# Binder notebook: heat shock protein Hsp20 from Desulfobulbaceae

Target sequence: MDERSKRILLEKGMNRMARELGRRGINPMAGAWSVPTDIFETDQEFVVCLELAGVDPTAIQVIAEETRLTVSGERKYNFPAEVRRVHQLEIERGHFEKRISLPWPIDVAAAGTEFRQGFLVITMPKQRRRVTIPVSAG

Starting binder sequence: SVEEELLSSQLELVRKFDIPEDFRQRLLTQIRAVVKNAGRLSAKEIQEIRDGYRDMLEEVENN

This is the structural model for those sequences.
Amino acid sequence: MDERSKRILLEKGMNRMARELGRRGINPMAGAWSVPTDIFETDQEFVVCLELAGVDPTAIQVIAEETRLTVSGERKYNFPAEVRRVHQLEIERGHFEKRISLPWPIDVAAAGTEFRQGFLVITMPKQRRRVTIPVSAG
Amino acid sequence: SVEEELLSSQLELVRKFDIPEDFRQRLLTQIRAVVKNAGRLSAKEIQEIRDGYRDMLEEVENN
Repeated sequence: MDERSKRILLEKGMNRMARELGRRGINPMAGAWSVPTDIFETDQEFVVCLELAGVDPTAIQVIAEETRLTVSGERKYNFPAEVRRVHQLEIERGHFEKRISLPWPIDVAAAGTEFRQGFLVITMPKQRRRVTIPVSAG
Repeated sequence: SVEEELLSSQLELVRKFDIPEDFRQRLLTQIRAVVKNAGRLSAKEIQEIRDGYRDMLEEVENN
């Protein structure tokens, strides 16, 4: 069986199983990874810290908007060869997407990221507003 | 435990059938959803779900 046909059969099967779970009241996305995240605010910026150990940082997508931050990627499924039995499996894997709403607009162009020791740290300076107030000549 | 047996059997199936990575992750997500709901499912329901995934993967392999 070629790869295209295999993917078609897999897509159909996965969709069938999702409907089966739904009929039992199970949200098939309830097993999606929820990335542990801290959100800090200073006078000057927001700092978001995500626990993403084992994630390839080159595969992380960070999309910053004026009041929204979206971080997505994948922690690949890995297990030892020749597993006989699983006694506990708590480390979440798979696709993740974290959407964060911010209470103050950020300067998107000044945002930066650092990935260190399994943590992704995103620093987003707050947008500074300057307006010209017209002077009325009465 | 039922959760351990569900996880173990499904991980074995995923490894055995050499599923493309994107589908492997989707399958894992669905299996985790079942595990999170296992306390409210009967043993029969859990077996039906396990059999559904096995049958799906065997169908793919045999075609």

Every structure and every effect on binding below comes from computation, not from an experiment.

## Round 1

The likely effect of L27A (helix 2) with I49E (helix 3) is that binding gets weaker, so the parent sequence, meaning the running best, stays the starting one. Leu27 packs on the target's Met14, and Ala27 still does, with less side chain. Ile49 packs on target Leu21 and Arg24; Glu49 keeps only Leu21. A plausible reason is that a charged group suits greasy Leu21 poorly, but the swaps are not separated.

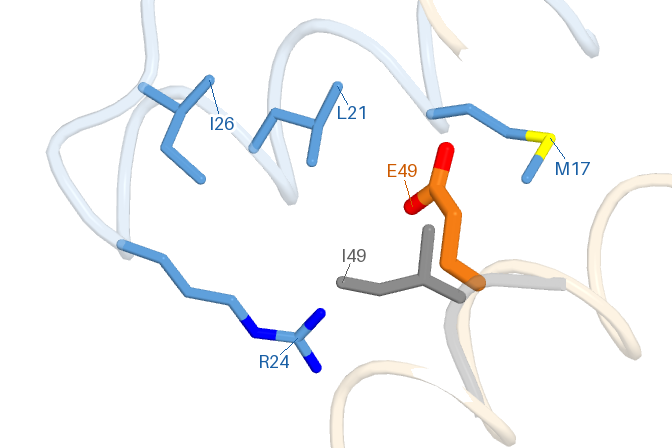
Close-up of I49E, with the old side chain gray, the new one orange, and the target's Met17, Leu21, Arg24 and Ile26 blue. Only one of the repeated predictions is pictured each time, with dashes for its possible hydrogen bonds; the text goes by what most predictions agree on, which may be fewer bonds.

## Round 2

If L11V (helix 1) and E59L (helix 3) are engineered into this binder, the target is predicted to find it an unchanged partner. The parent sequence stays. Leu11 only grazes target Phe79 and Val86, while Val11 packs on both. Glu59 gives up its salt bridge with target Arg16, and Leu59 finds no steady contact. Perhaps the small gain offsets the loss, or neither matters much.

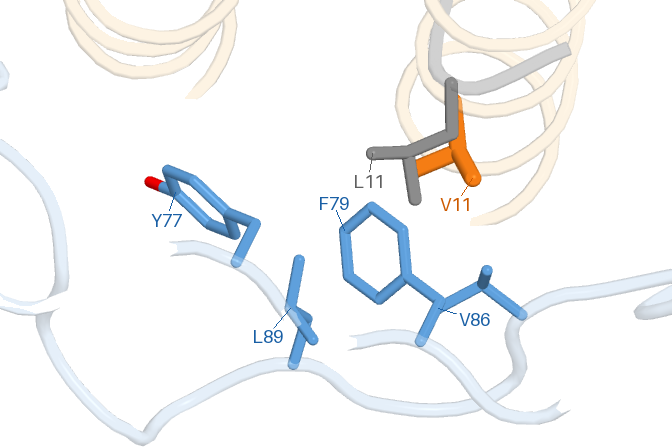
Close-up of L11V beside the target's Tyr77, Phe79, Val86 and Leu89.

## Round 3

The predicted effect of A33P (helix 2) with E48K (helix 3) on binding is strongly detrimental, and the parent sequence stays. In the parent, Ala33 packs on target Pro28 and Ala30, and Glu48 forms a salt bridge with target Arg24. The model finds no reliable placement for the variant, so its new contacts can't be read. Two hazards are easy to infer: proline disrupts helices, and Lys48 would bring like charge towards Arg24.

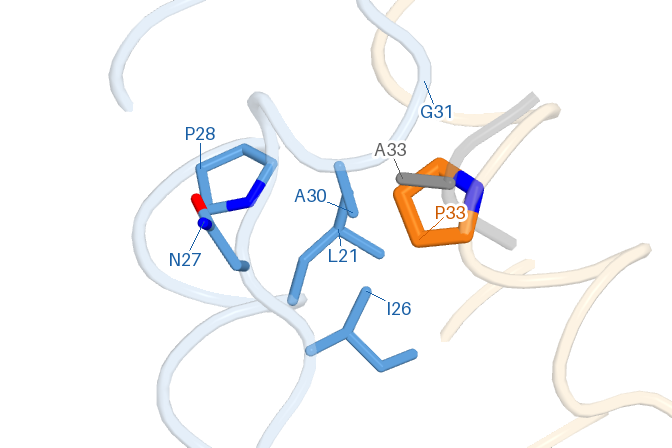
Close-up of A33P, laid onto the earlier design's pose, with the target's Leu21, Ile26, Asn27, Pro28, Ala30 and Gly31.

## Round 4

Carrying S8D (helix 1) and N37H (helix 2), the binder is, by prediction, unchanged in binding relative to the parent sequence, which stays. Ser8 hydrogen-bonds to the backbone of target Val86. Asp8 keeps that bond and adds a salt bridge with target Arg85. His37 packs on target Ile26 just as Asn37 does. Elsewhere, binder Arg40 loses its hydrogen bonds to the backbone of target Arg24 and Gly25, which may cancel the new charge pairing.

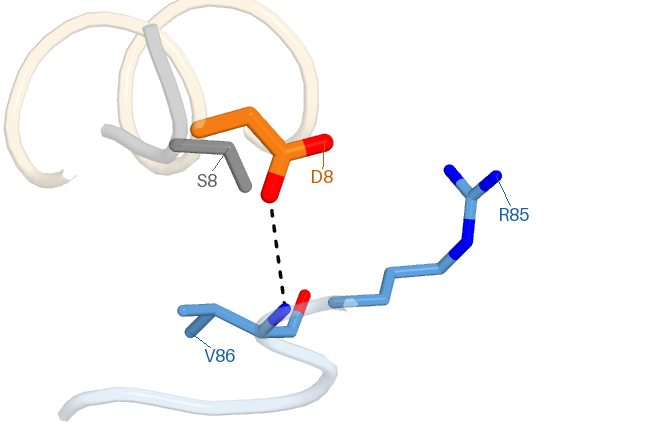
Close-up of S8D beside the target's Arg85 and Val86.

## Round 5

Should the binder carry V34L (helix 2) and N63D (the C-terminal end), its affinity for the target is predicted to fall steeply. The parent sequence stays. Val34 packs on target Leu21 and Asn63 on target Leu9, but the variant has no dependable modelled pose to compare. Leucine is bulkier than valine, and aspartate brings charge to a greasy neighbour; either could hurt, and this round can't say which does.

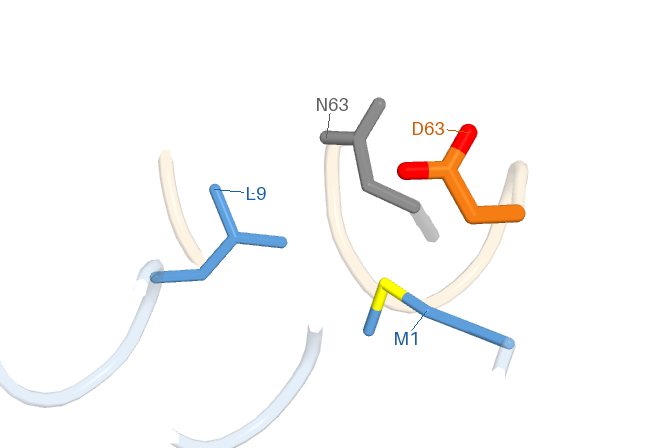
Close-up of N63D beside the target's Met1 and Leu9.

## Round 6

R15F (helix 1) with T29I (helix 2) is likely a wash, and the parent sequence stays. Arg15 hydrogen-bonds to the backbone of target Val83; Phe15 gives that up and packs on target Phe79 instead. Ile29 keeps all of Thr29's packing, on target Met29, Gly31 and Ala32. One reading is that an aromatic contact roughly pays for the lost hydrogen bond.

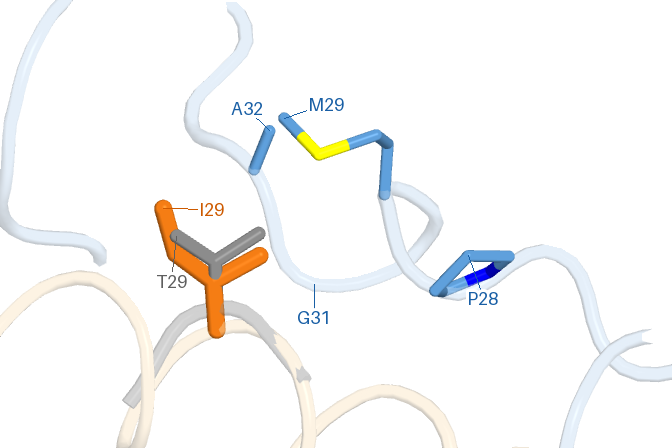
Close-up of T29I beside the target's Pro28, Met29, Gly31 and Ala32.

## Round 7

The likely effect of S8F (helix 1) with N63F (the C-terminal end) is that binding gets neither stronger nor weaker, so the parent sequence stays. Phe8 loses Ser8's hydrogen bond to the backbone of target Val86 but packs on Val86 and Val83. Phe63 keeps Asn63's packing on target Leu9 and adds Met1. The new greasy contacts may be balanced by packing lost elsewhere, including that of binder Glu4 on target His87.

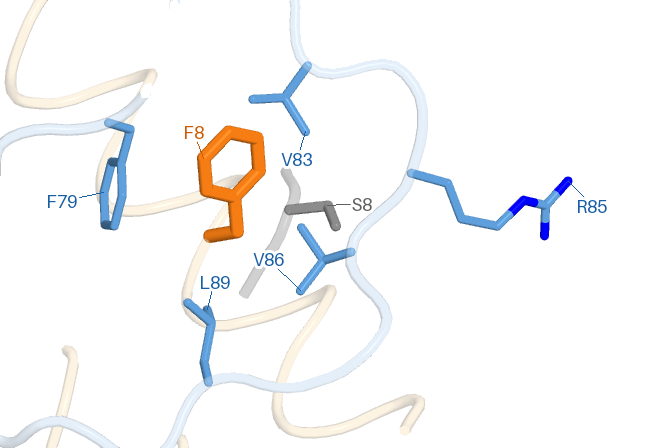
Close-up of S8F beside the target's Phe79, Val83, Arg85, Val86 and Leu89.

## Round 8

If L11T (helix 1) and L57A (helix 3) are engineered into this binder, the target is expected to find it an unchanged partner, and the parent sequence stays. Leu11 merely brushes target Phe79 and Val86; Thr11 packs on Phe79 and Val83. Leu57 has only a light touch on target Leu10, and Ala57 has no steady contact. With so little resting on either leucine, trimming both plausibly costs little.

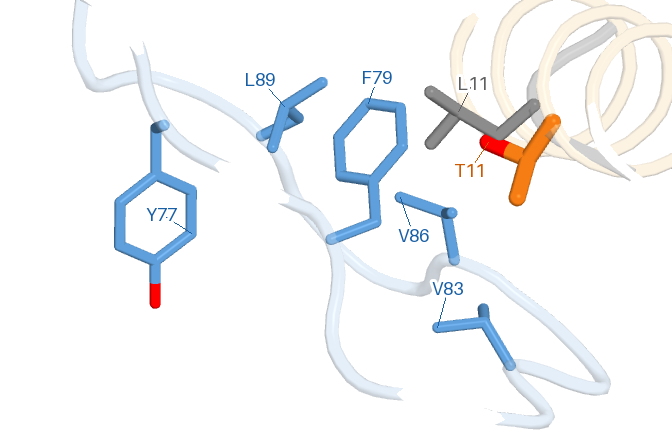
Close-up of L11T beside the target's Tyr77, Phe79, Val83, Val86 and Leu89.

## Round 9

The predicted effect of L7F with R15Q, both on helix 1, is favorable for binding, and both swaps join the parent sequence. Leu7 packs on target Leu89; Phe7 reaches Phe79 as well. Gln15 keeps Arg15's hydrogen bond to the backbone of target Val83 and also packs on Glu82 and Val83. A broader aromatic surface among greasy residues is a likely help, though the pair is never split.

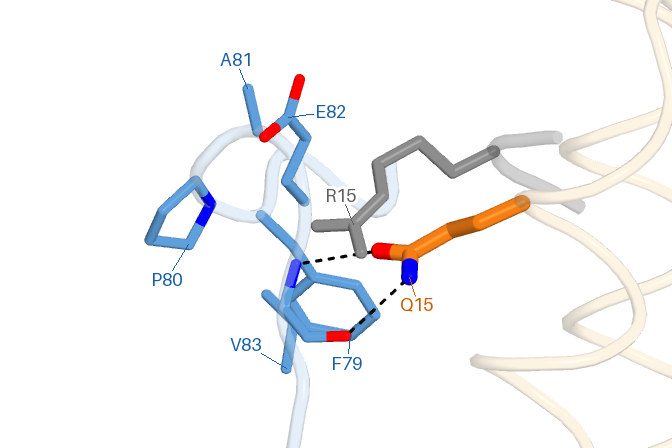
Close-up of R15Q beside the target's Phe79, Pro80, Ala81, Glu82 and Val83.

## Round 10

Carrying F7I (helix 1) and R32P (helix 2), the binder is, by prediction, impaired in binding relative to the parent sequence, which keeps Phe7 and Arg32. Ile7 still packs on target Leu89 and gains Val86 but loses Phe79. Arg32 packs on Leu89 and hydrogen-bonds to its backbone, whereas Pro32 just skims target Tyr77. The lost polar and aromatic contacts fit the result, and proline may also strain the helix.

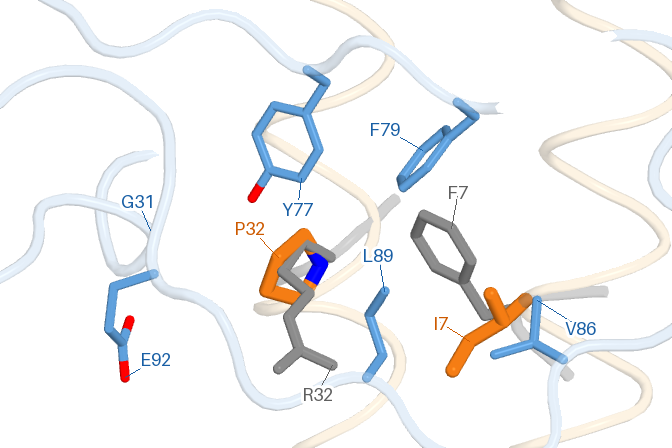
Close-up of F7I and R32P beside the target's Gly31, Tyr77, Phe79, Val86, Leu89 and Glu92.

## Round 11

Should the binder carry F23Y and R26M, both on helix 2, its affinity for the target is predicted to hold steady. The parent sequence stays. Tyr23 keeps Phe23's packing on target Arg7, Leu10 and Glu11 but drops Met14. Met26 gives up Arg26's salt bridge with target Glu11 and packs on Met14 instead. Trading a charge pair for greasy packing appears roughly even here.

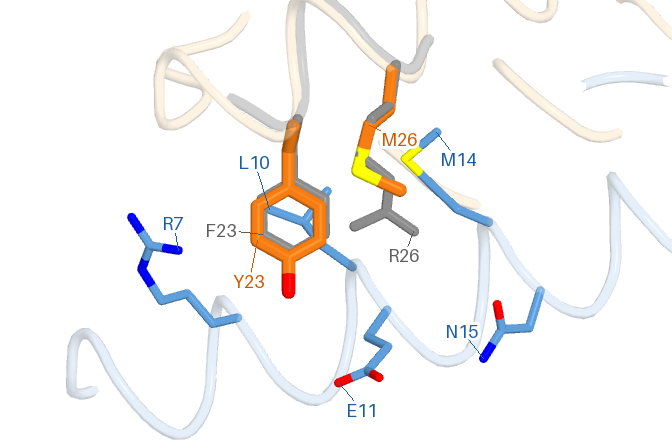
Close-up of F23Y and R26M beside the target's Arg7, Leu10, Glu11, Met14 and Asn15.

## Round 12

R32G (helix 2) with E59Q (helix 3) is likely a setback, and the parent sequence stays. Gly32 has no side chain to replace Arg32's packing on target Leu89 or its hydrogen bond to that residue's backbone, and is left grazing Tyr77. Glu59 lightly touches target Leu9 and Arg16; Gln59 has no steady contact. The loss at 32 looks larger, but the swaps arrive together.

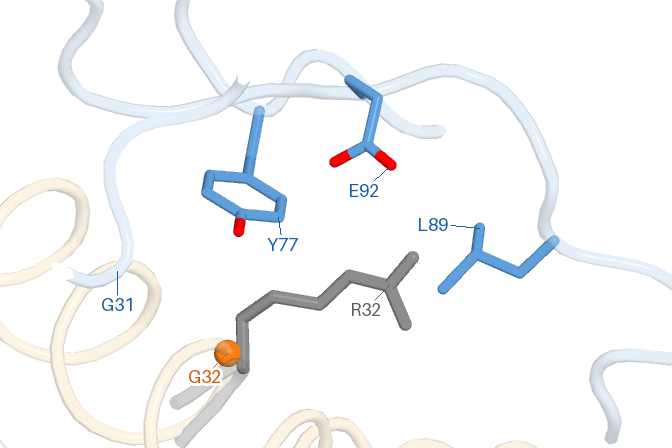
Close-up of R32G beside the target's Gly31, Tyr77, Leu89 and Glu92.

## Round 13

The likely effect of E21K with L27K, both on helix 2, is that binding gets much weaker. The parent sequence stays. Glu21 has only a faint contact with target Tyr77, while Leu27 packs on Met14. The variant's modelled pose is too uncertain to show what replaces them. Putting a charged lysine where leucine meets greasy Met14 is a reasonable suspect, though not an isolated one.

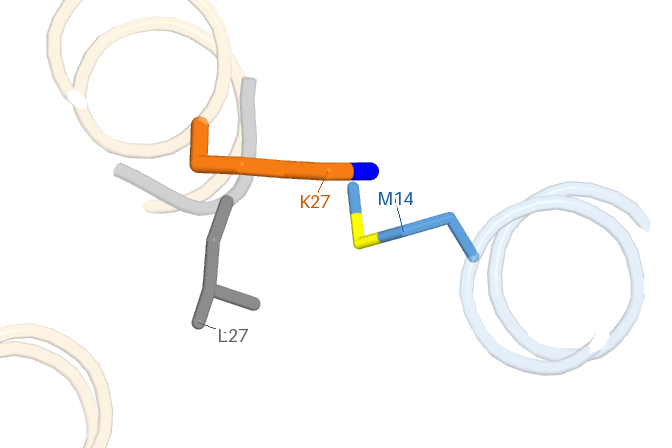
Close-up of L27K, laid onto the earlier design's pose, with the target's Met14.

## Round 14

If E4L and E12R, both on helix 1, are engineered into this binder, the target is predicted to find it a tighter partner, and both swaps join the parent sequence. Glu4 packs on target Val86, His87 and Gln88; Leu4 keeps the last two. Glu12 has no steady contact, but Arg12 packs on target Val83 and Arg84 and hydrogen-bonds to the backbone of Arg84. That new polar reach may explain the gain, though Leu4 could contribute.

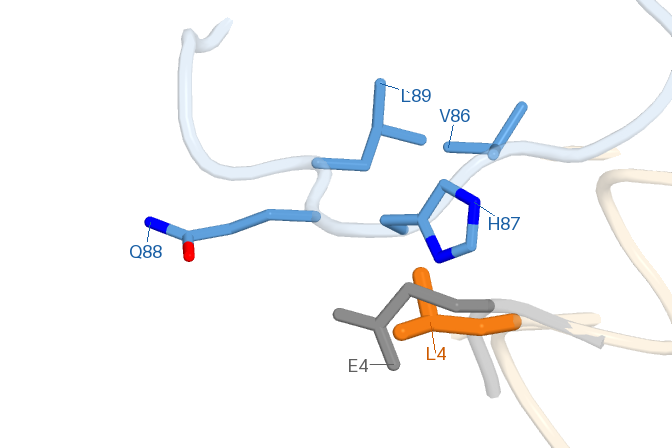
Close-up of E4L beside the target's Val86, His87, Gln88 and Leu89.

## Round 15

The predicted effect of F7L (helix 1) with Q25M (helix 2) on binding is detrimental, so the parent sequence stays. Phe7 packs on target Phe79, Val86 and Leu89; Leu7 holds only Leu89. Met25 packs on target Glu74, Lys76 and Tyr77 but loses Gln25's hydrogen bond to the backbone of Tyr77. Less aromatic surface and one fewer polar contact both fit the drop.

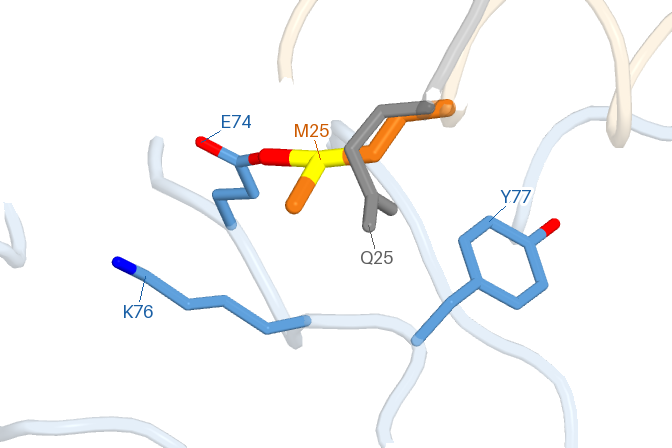
Close-up of Q25M beside the target's Glu74, Lys76 and Tyr77.

## Round 16

Carrying Q30I (helix 2) and N63W (the C-terminal end), the binder is, by prediction, severely impaired in binding relative to the parent sequence, which stays. Gln30 hydrogen-bonds to the backbone of target Met14 and packs on Met14 and Pro28. Ile30 cannot make that bond through its side chain; it packs on Met17, Leu21 and Pro28. Trp63 still packs on Met1 and Leu9, as Asn63 does. The lost hydrogen bond is the clearest change.

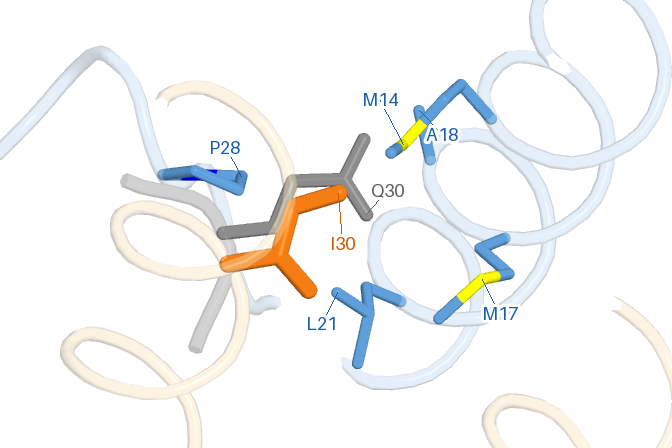
Close-up of Q30I beside the target's Met14, Met17, Ala18, Leu21 and Pro28.

## Round 17

Should the binder carry R32K (helix 2) and G39D (the loop after it), its affinity for the target is predicted to hold steady, and the parent sequence stays. Arg32 packs on target Leu89, while Lys32 lightly touches Leu89 and Tyr77. Position 39 has no steady contact before or after. Lysine keeps the positive charge and a long side chain, which may be enough here.

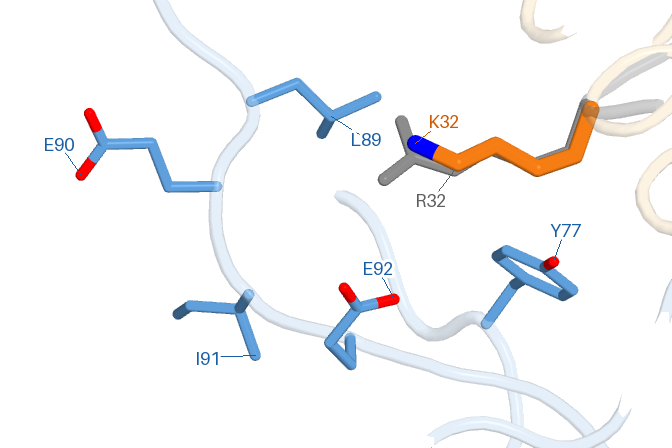
Close-up of R32K beside the target's Tyr77, Leu89, Glu90, Ile91 and Glu92.

## Round 18

L27V with Q30R, both on helix 2, is likely a severe setback, and the parent sequence stays. Val27 still packs on target Met14, with a smaller side chain. Arg30 packs on Met14, Leu21 and Pro28 but loses Gln30's hydrogen bond to the Met14 backbone. It also brings charge near greasy residues, a plausible cost, though Val27 may share the blame.

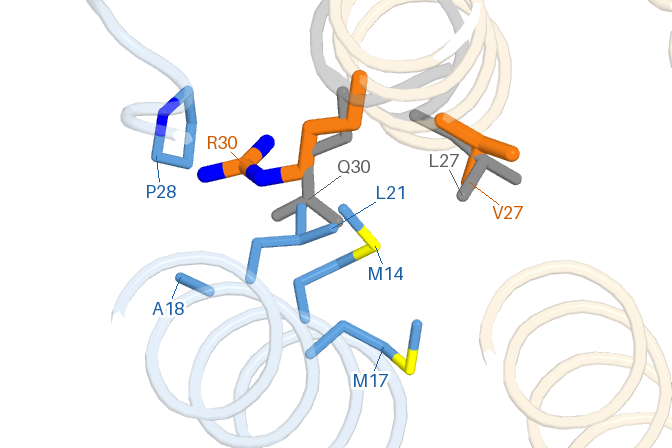
Close-up of Q30R and L27V beside the target's Met14, Met17, Ala18, Leu21 and Pro28.

## Round 19

The likely effect of R40G (the loop after helix 2) with Y53A (helix 3) is that binding gets much weaker, so the parent sequence stays. Gly40 loses Arg40's hydrogen bonds to the backbone of target Arg24 and Gly25. Ala53 barely reaches Met17, on which Tyr53 packs. Round 4 loses the same Arg40 bonds without a predicted penalty, so the missing aromatic ring may matter more, but the pair leaves this open.

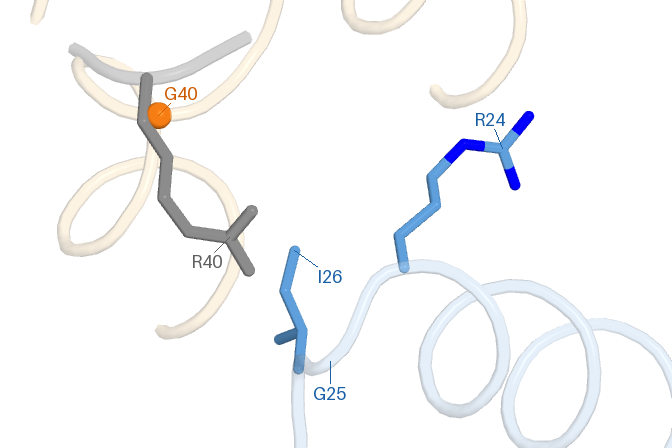
Close-up of R40G beside the target's Arg24, Gly25 and Ile26.

## The best design

The best design is the one from round 14, carrying E4L, L7F, E12R and R15Q. It is predicted to bind far better than the starting binder.

Final binder sequence: SVELELFSSQLRLVQKFDIPEDFRQRLLTQIRAVVKNAGRLSAKEIQEIRDGYRDMLEEVENN

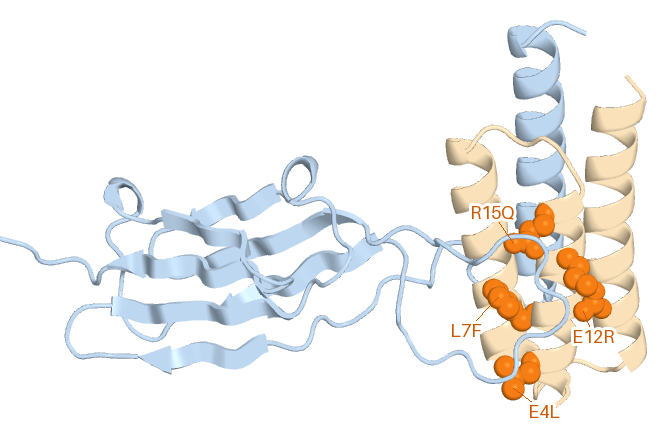
The whole final complex, target pale blue and binder pale orange, with the side chains that differ from the start as orange spheres.

## What this target wants from a binder

The predictions favor a helix 1 that meets target residues 79 to 89 with an aromatic at 7 and side chains at 12 and 15 that hydrogen-bond to the target's backbone. Phe7 arrives with Gln15, and both rounds that remove it look worse, always alongside another swap. Leucine at 4 is compatible with the best result. Positions 8 and 11 tolerate varied side chains.

On helix 2, the predictions favor keeping leucine at 27 against Met14 and glutamine at 30 for its hydrogen bond to the Met14 backbone. Every round altering either one looks worse, though never through that swap alone. Position 32 seems to want a long, positively charged side chain: lysine passes, while proline and glycine sit in losing pairs. On helix 3, Ile49 and Tyr53 appear worth keeping for their packing on Leu21 and Met17.

What to avoid, with the same caution about paired swaps, is charge facing Met14 or Leu21, proline within helix 2, and trading a hydrogen bond at position 30 for more grease. Salt bridges from 26 and 59 look expendable, since rounds that lose them hold steady.